# Shaping a nanobody against a peptidase inhibitor family I36 protein

How can a few antibody loops hold a surface that is oily in some places and charged in others? This site on a peptidase inhibitor family I36 protein mixes aromatic rings, leucines, opposite charges and exposed loop backbone. A binder must cover the nonpolar parts while replacing the hydrogen bonds that the polar parts make with water.

Target sequence: MRTRNTLAALFGATALVLGLGTTTAPGASAASGCWYSGSHWWCNNRVGAPVYGYKDLARLYPDSSRIVGYMYSNPSWFDFRYDGGLPEEYVGGPHPYRWEWTEADNGQWGWMKDTAISSETNTLPACW

Starting nanobody (VHH): QVKLQESGGGLVQPGGSLRLSCASSVPLSSINILGWYRQAPGKQRELVAGIVGRRPLFYADSVKGRFTISRDDAKNTVFLQMNSLTTEDTAVYYCNAIVWRGYDADDYWGQGTQVTVSS

Backbone model:
């Protein structure tokens, strides 16, 4: 399993650990973008998020029928984002057809659904 | 239009090494998938090694541990370092670039370079 650096310098993590009843949930900065550090793009992701396969080596389109591994780290690194448009590529959320390319903890490369990433993913490099 | 030009093929003895080069007419950063394929006489073309984005993704089982794909963005060049060559590695080697455009992809191929492993 590849070692991942989990020591991200996160600012704007709110006083949410912090205070009951505050409407300053923006201090949670859940909408903060993915960031570049140490030659990698980093995003906050759901612990245990599945990493899905791809249909073939020539196109690498997401294949939601296959899970190739899981991501237990948070934050994790992601190489680029893909915005699809086919019905089978739909994932929901603020970017309804978006997937992110990454390496699961078992070393397999594949796609994480954008809905598993709490950081704003517009900052990631687009694949195309 | 991506143009690819291979070089570095030739005749080598078993156990020897070669480094193939593939010069690209465009920045490598504009290419989604870079690959080396090979085709031996009478066989189907096969993917040998591939890079997705900046990371090697794939090596054929027959070449793992012996071949290394890499890229030099400053030189717009993809390399295939081939070590511990055997006669089974004899083939024409092709550089390939895939550029995604929405749901389509454009494939670009070099003309190929011959690698012959023979005593």
């Amino acid at each position: 399993m590849r070692t991942r650096n989990t020591l991200a310098a996160l600012f704007g993590a709110t006083a949410l650990v912090l205070g009951l009843g505050t409407t300053t949930a923006p201090g949670a900065s859940a909408a903060s973008g993915c960031w570049y550090s140490g030659s990698h793009w980093w995003c906050n992701n759901r612990v245990g998020a599945p990493v899905y396969g791809y249909k073939d080596l020539a196109r690498l389109y997401p294949d939601s029928s296959r899970i190739v591994g899981y991501m237990y780290s948070n934050p994790s690194w992601f190489d680029f984002r893909y915005d699809g448009g086919l019905p089978e590529e739909y994932v929901g959320g603020p970017h309804p057809y978006r997937w992110e390319w990454t390496e699961a903890d078992n070393g397999q490369w594949g796609w994480m659904k954008d809905t598993a990433i709490s950081s704003e993913t517009n900052t990631l490099p687009a694949c195309w | 239009q991506v143009k690819l030009q291979e070089s570095g093929g030739g005749l080598v003895q078993p156990g020897g090494s070669l480094r193939l080069s593939c010069a690209s007419s465009v920045p490598l950063s504009s290419i989604n998938i870079l690959g080396w394929y090979r085709q031996a006489p009478g066989k189907q073309r096969e993917l040998v090694a591939g890079i997705v984005g900046r990371r090697p993704l794939f090596y054929a089982d027959s070449v793992k541990g012996r071949f290394t794909i890499s890229r030099d963005d400053a030189k717009n060049t993809v390399f295939l370092q081939m070590n511990s060559l055997t006669t089974e590695d004899t083939a024409v080697y092709y550089c390939n670039a895939i550029v995604w455009r929405g749901y389509d992809a454009d494939d670009y191929w070099g003309q190929g370079t011959q690698v012959t492993v023979s005593s």

All structures and binding outcomes here are computed, and none is measured. Numbering runs sequentially along each chain, without an antibody numbering scheme.

In the starting model, the binder's CDR1 touches target Ala58, Leu60 and Cys127. CDR2 covers target Phe80, Trp101 and Trp109 and pairs with Asp79, while CDR3 reaches from target Arg59 to Leu86 and Trp128. Each candidate is built on the best design so far and compared with it.

## 1. Arg55Lys and Tyr103Pro

Following Arg55Lys and Tyr103Pro, the binder is predicted to bind less tightly. Arg55 in CDR2 has a salt bridge with target Asp79 and lies against Trp109. Tyr103 in CDR3 hydrogen-bonds to the backbone of target Gly85 and Leu86.

Lysine keeps the charge but lacks arginine's flat guanidinium group, and proline has no hydroxyl or backbone NH to donate. The candidate has no reliable docked structure, so either change could be responsible, and both are dropped.

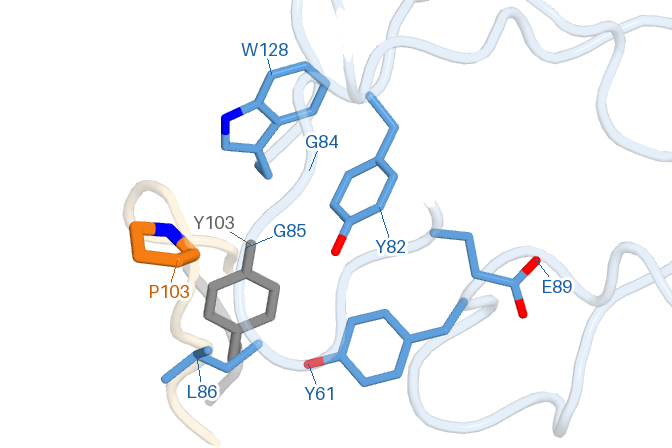
Tyr103Pro near target Tyr61, Gly85 and Leu86, with the old side chain in gray, the new one in orange and target residues in blue. Dashes in these pictures mark polar contacts in a single prediction; the description keeps to bonds found in a majority of the models.

## 2. Trp100Phe and Tyr103Asn

With Trp100Phe and Tyr103Asn, both in CDR3, predicted binding is reduced. Trp100 rests against target Arg59, Leu60, Cys127 and Trp128. Phenylalanine offers a smaller ring, and asparagine removes the ring that covers target Gly85 and Leu86. Lost surface is a plausible cause, but the model cannot place this variant with confidence. Neither change is kept.

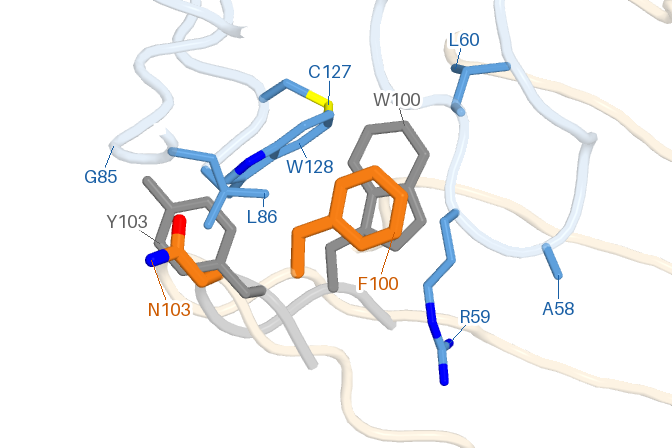
Trp100Phe and Tyr103Asn with target Arg59, Leu60, Gly85, Leu86, Cys127 and Trp128.

## 3. Val52Pro and Ala105Glu

The Val52Pro and Ala105Glu variant is modelled as a weaker binder. Val52 in CDR2 nestles among target Leu60, Phe80 and Trp101, and Ala105 in CDR3 touches target Arg59. Glutamate could complement that arginine, whereas proline restricts the backbone and may distort CDR2. With no dependable pose, the effects cannot be separated, and the starting design stays.

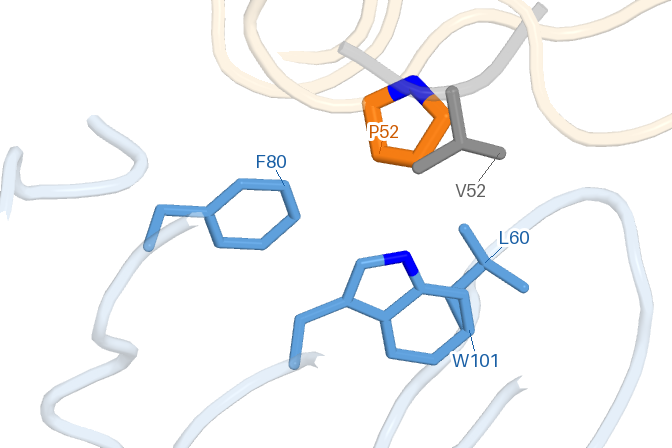
Val52Pro beside target Leu60, Phe80 and Trp101.

## 4. Asn32Ser and Gly102Arg

Grafting Asn32Ser and Gly102Arg onto the starting design improves its predicted grip. In CDR1, Ser32 keeps asparagine's hydrogen bond to the backbone of target Cys127. In CDR3, Gly102 only grazes the target, but Arg102 lies against target Trp128 and forms backbone-to-backbone hydrogen bonds with Gly85 and Leu86.

The binder also shifts. Its Trp100 reaches target Phe80 and bonds to the Arg59 backbone, and its Asp107 gains a salt bridge with Arg59. The benefit may come from this wider reseating, and both changes are carried forward.

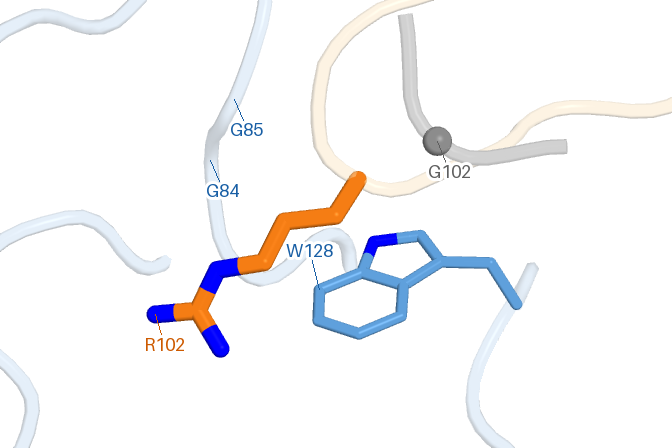
Gly102Arg near target Gly84, Gly85 and Trp128.

## 5. Arg102Gly and Asp104Gln

After Arg102Gly and Asp104Gln in CDR3, the binder is expected to bind less tightly. Glycine gives up the contacts with target Gly85, Leu86 and Trp128, and Gln104 loses aspartate's faint touch on Leu86. The pose moves, and binder Trp100 trades target Phe80 for Trp128. This suggests that Arg102 helps seat the loop, though the glutamine may also cost something. Both changes are discarded.

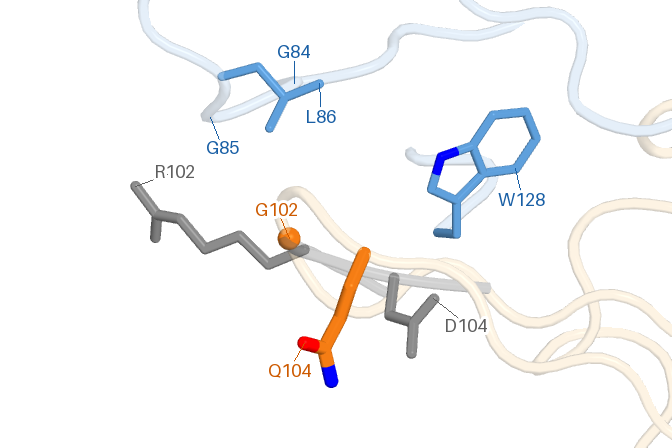
Arg102Gly and Asp104Gln with target Gly84, Gly85, Leu86 and Trp128.

## 6. Gly53Arg and Arg55Asn

Predicted binding after Gly53Arg and Arg55Asn in CDR2 is about unchanged. Asn55 replaces the salt bridge to target Asp79 with a hydrogen bond, keeping contact with Trp109 but losing Trp77. Where glycine only brushes target Phe80, Arg53 presses against it and bonds to the Cys127 backbone. A gain may be offsetting a loss, or a neutral polar partner may satisfy Asp79. The pair is not adopted.

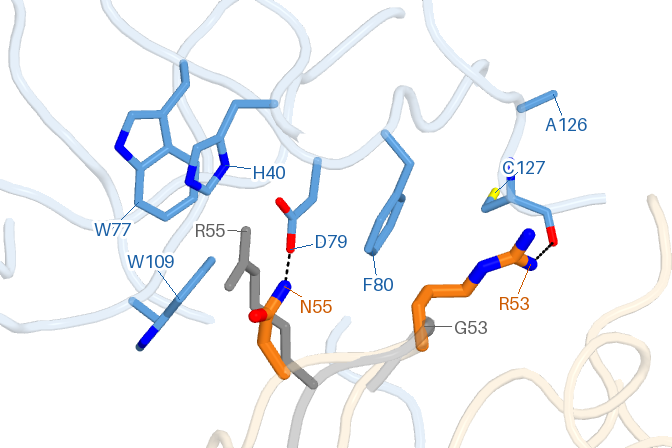
Gly53Arg and Arg55Asn with target Trp77, Asp79, Phe80, Trp109 and Cys127.

## 7. Arg55Gly and Asp107Ser

Modelled with the target, the Arg55Gly and Asp107Ser variant is a far weaker binder. The changes remove the CDR2 salt bridge to target Asp79 and the CDR3 salt bridge to target Arg59, and glycine has no side chain to cover Trp77 or Trp109. No convincing complex emerges, perhaps because both loops lose an anchor at once. Arg55 and Asp107 stay.

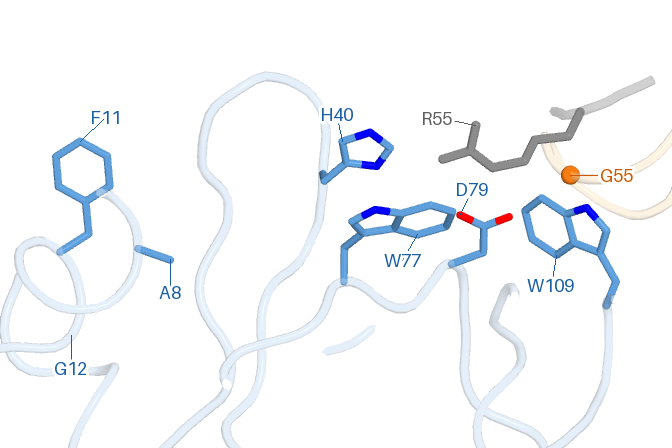
Arg55Gly near target Trp77, Asp79 and Trp109.

## 8. Arg55Trp and Tyr103Met

Introducing Arg55Trp and Tyr103Met greatly loosens the predicted grip. Tryptophan might seem suited to target Trp77 and Trp109, but it is bulky and brings no charge for Asp79. Methionine replaces the ring resting on target Gly85 with a flexible chain. The binder's placement is too uncertain to show which matters more, and both are rejected.

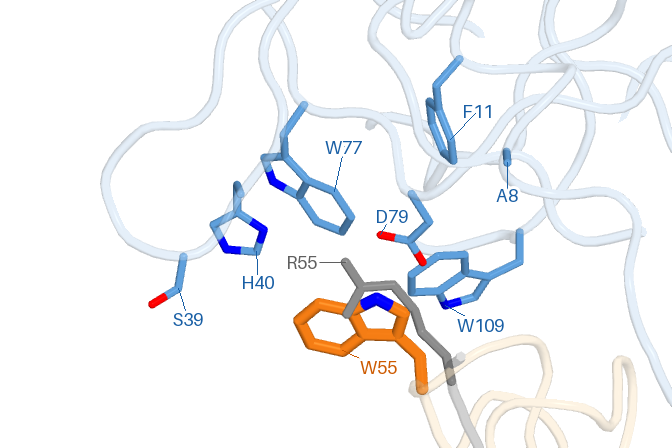
Arg55Trp near target His40, Trp77, Asp79 and Trp109.

## 9. Ser32Asn and Leu57Tyr

Following Ser32Asn and Leu57Tyr, the binder is predicted to bind far more tightly. In CDR2, the binder's Leu57 lies on target Trp101 and Trp109. Tyr57 instead covers target Leu57 and Leu60 and hydrogen-bonds to the backbone of target Leu57. Tyrosine can offer both a ring for the leucines and a hydroxyl for polar atoms beside them.

The restored Asn32 keeps the bond to target Cys127 and adds close contact with it. Binder Trp100 gains target Tyr61 and Tyr82, and binder Tyr103 gains Pro87, while binder Ile98 leaves Ala58. The credit cannot be divided, and this candidate becomes the best design so far.

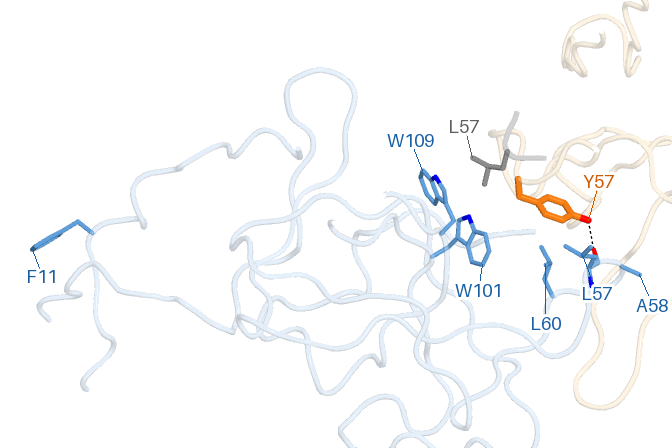
Leu57Tyr among target Leu57, Leu60, Trp101 and Trp109.

## 10. Gly53Pro and Arg102Ile

With Gly53Pro and Arg102Ile, predicted binding is sharply reduced, and no trustworthy pose is found. Gly53 only skims target Phe80 and Cys127, and Arg102 now just brushes the Gly84 to Leu86 stretch and Tyr97. Such light contacts do not explain the drop. Proline may force an unsuitable backbone shape on CDR2. Neither change is retained.

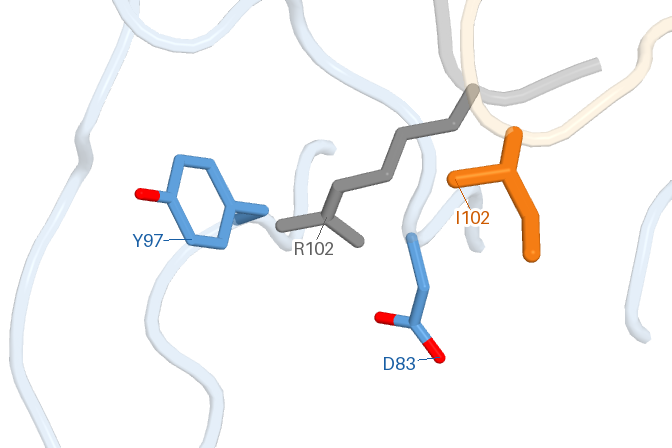
Arg102Ile near target Asp83 and Tyr97, with the variant overlaid on the earlier design's pose.

## 11. Asn32Gln and Ile33Leu

The Asn32Gln and Ile33Leu variant, changed only in CDR1, is modelled as about equally strong. The longer Gln32 keeps the contacts with target Cys127 and extends them to Trp128. Leu33 covers target Arg59 and Leu60 just as isoleucine does, while binder Tyr103 slides from target Pro87 to Gly85. Extra contacts need not improve a prediction, and the best design so far stands.

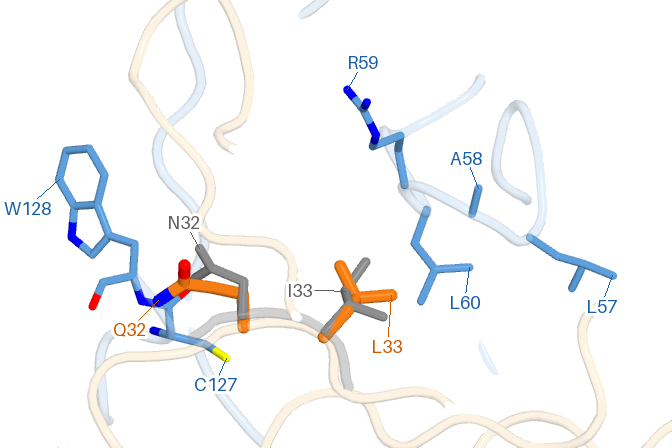
Asn32Gln and Ile33Leu with target Arg59, Leu60, Cys127 and Trp128.

## 12. Arg101Phe and Arg102Ile

Grafting Arg101Phe and Arg102Ile into CDR3 leaves the predicted grip about the same. Position 101 loses its backbone hydrogen bond to target Tyr61, and the new ring meets target Arg2. Ile102 settles against target Gly85, while binder Tyr103 loses Pro87. Isoleucine is tolerated here, which points to proline as the likelier problem in candidate 10. Both arginines are kept.

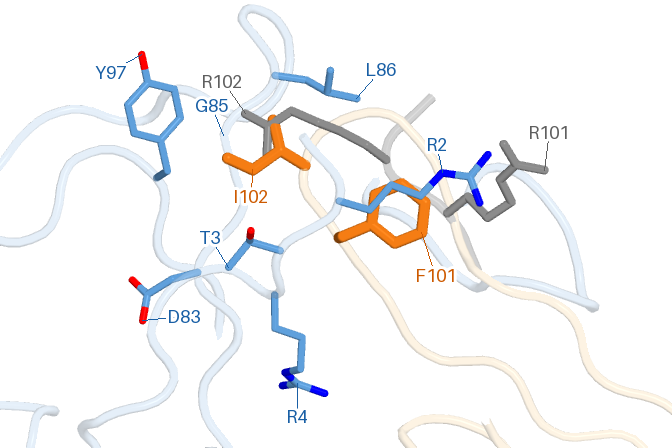
Arg101Phe and Arg102Ile with target Arg2, Gly85, Leu86 and Tyr97.

## 13. Ile33Trp and Arg101Leu

After Ile33Trp and Arg101Leu, the binder is expected to bind far less tightly. Trp33 sits on target Leu57 and Ala58 instead of Arg59 and Leu60, and Leu101 makes no lasting contact. Binder Tyr57 loses its bond to the target Leu57 backbone and turns to Asp79, Trp101 and Trp109. Binder Val52 loses target Trp101 too.

Candidate 12 gives up the bond from position 101 to target Tyr61 without a net cost, so crowding by tryptophan seems the likelier cause. Both changes are dropped.

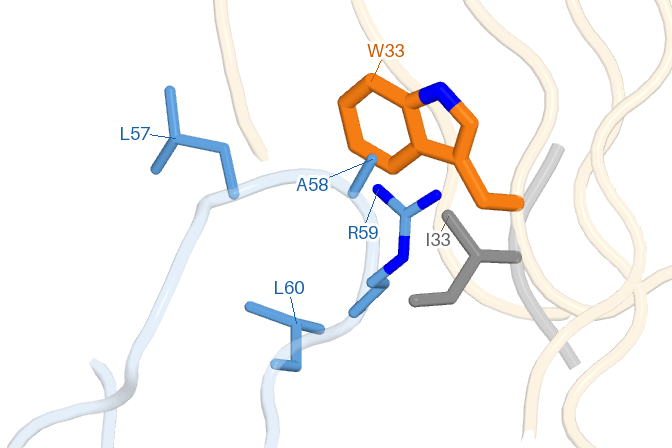
Ile33Trp beside target Leu57, Ala58, Arg59 and Leu60.

## 14. Arg55Leu and Tyr57Val

Predicted binding after Arg55Leu and Tyr57Val in CDR2 is much weaker. Leucine cannot pair with target Asp79, and valine lacks the reach and hydroxyl that tyrosine brings to target Leu57 and Leu60. The model finds no credible arrangement, which suggests that this loop needs polar groups as well as nonpolar surface. Neither change goes forward.

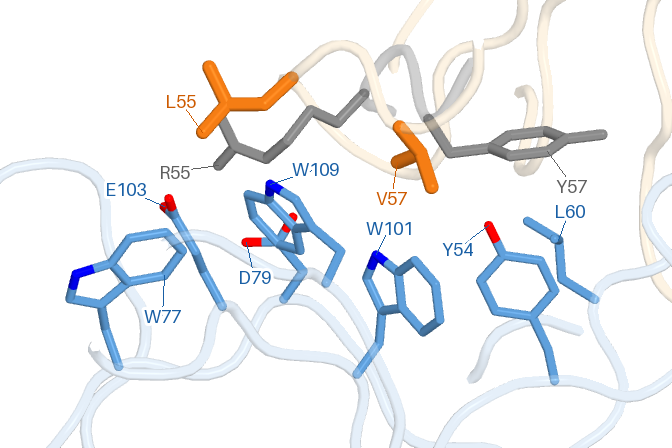
Arg55Leu and Tyr57Val with target Leu60, Asp79, Trp101 and Trp109.

## 15. Ser30Arg and Ala105Asp

The Ser30Arg and Ala105Asp variant is modelled as a stronger binder. Ala105 in CDR3 simply touches target Arg59, whereas Asp105 forms a salt bridge with it and both contacts and hydrogen-bonds to Tyr61. In CDR1, Ser30 grazes target Trp128, and Arg30 has no stable partner. Aspartate is the probable source of the gain, although it is not tested alone. Both changes are carried forward.

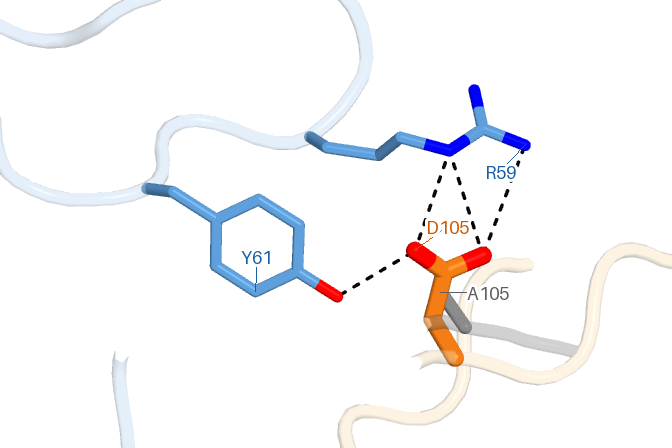
Ala105Asp with target Arg59 and Tyr61.

## 16. Val52Ala and Asp105Ser

Introducing Val52Ala and Asp105Ser greatly loosens the predicted grip. The smaller Ala52 keeps target Trp101 but loses Leu60 and Phe80. Ser105 hydrogen-bonds to target Arg59 but gives up the salt bridge and Tyr61.

The pose shifts, pulling binder Ser29 and Arg54 off target Trp128 and binder Tyr57 off target Leu57. New CDR2 contacts with target His40, Trp101 and Trp109 apparently do not compensate, and both changes are rejected.

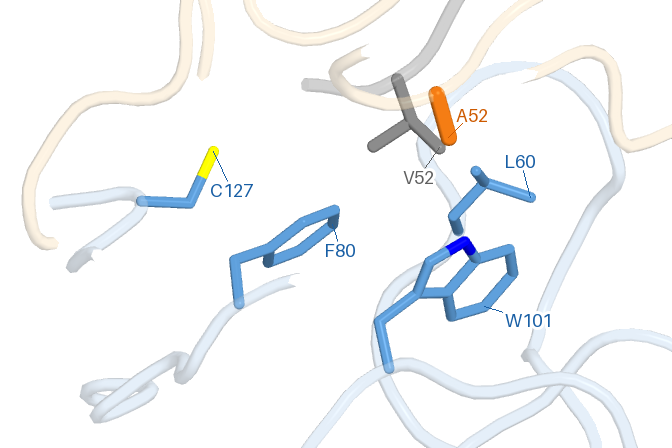
Val52Ala among target Leu60, Phe80 and Trp101.

## The resulting design

Candidate 15 is the best overall. It differs from the start by Ser30Arg, Leu57Tyr, Gly102Arg and Ala105Asp, has a confidently modelled interface, and is predicted to bind far more strongly.

Final sequence: QVKLQESGGGLVQPGGSLRLSCASSVPLSRINILGWYRQAPGKQRELVAGIVGRRPYFYADSVKGRFTISRDDAKNTVFLQMNSLTTEDTAVYYCNAIVWRRYDDDDYWGQGTQVTVSS

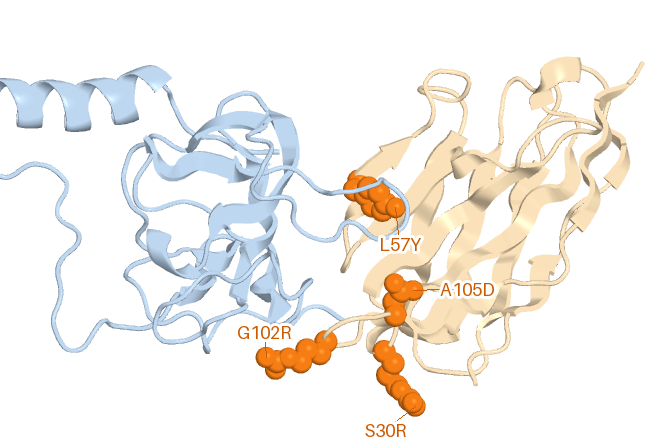
The final complex, with the target in pale blue, the binder in pale orange and side chains that differ from the start as orange spheres.

## What this target wants

Since the changes come in pairs, each preference is an inference. The predictions favor a nonpolar center, with binder Val52 against target Leu60, Phe80 and Trp101, and binder Trp100 among target Tyr61, Phe80, Tyr82, Trp111 and Cys127. They favor tyrosine at binder position 57, over target Leu57 and Leu60, and a medium aliphatic side chain at 33.

Around that center, they favor matched polar partners. Binder Asp105 and Asp107 pair with target Arg59, and binder Arg55 pairs with target Asp79, where asparagine also serves when accompanied by Arg53. Binder positions 32, 101 and 102 appear more forgiving.

The predictions argue against proline at binder positions 52 and 53, tryptophan at 33, shrinking Val52 or Trp100, and removing the charged or hydrogen-bonding groups at 55, 57, 105 and 107. Every candidate that replaces Tyr103 is also predicted to be weaker, so that ring is best left in place.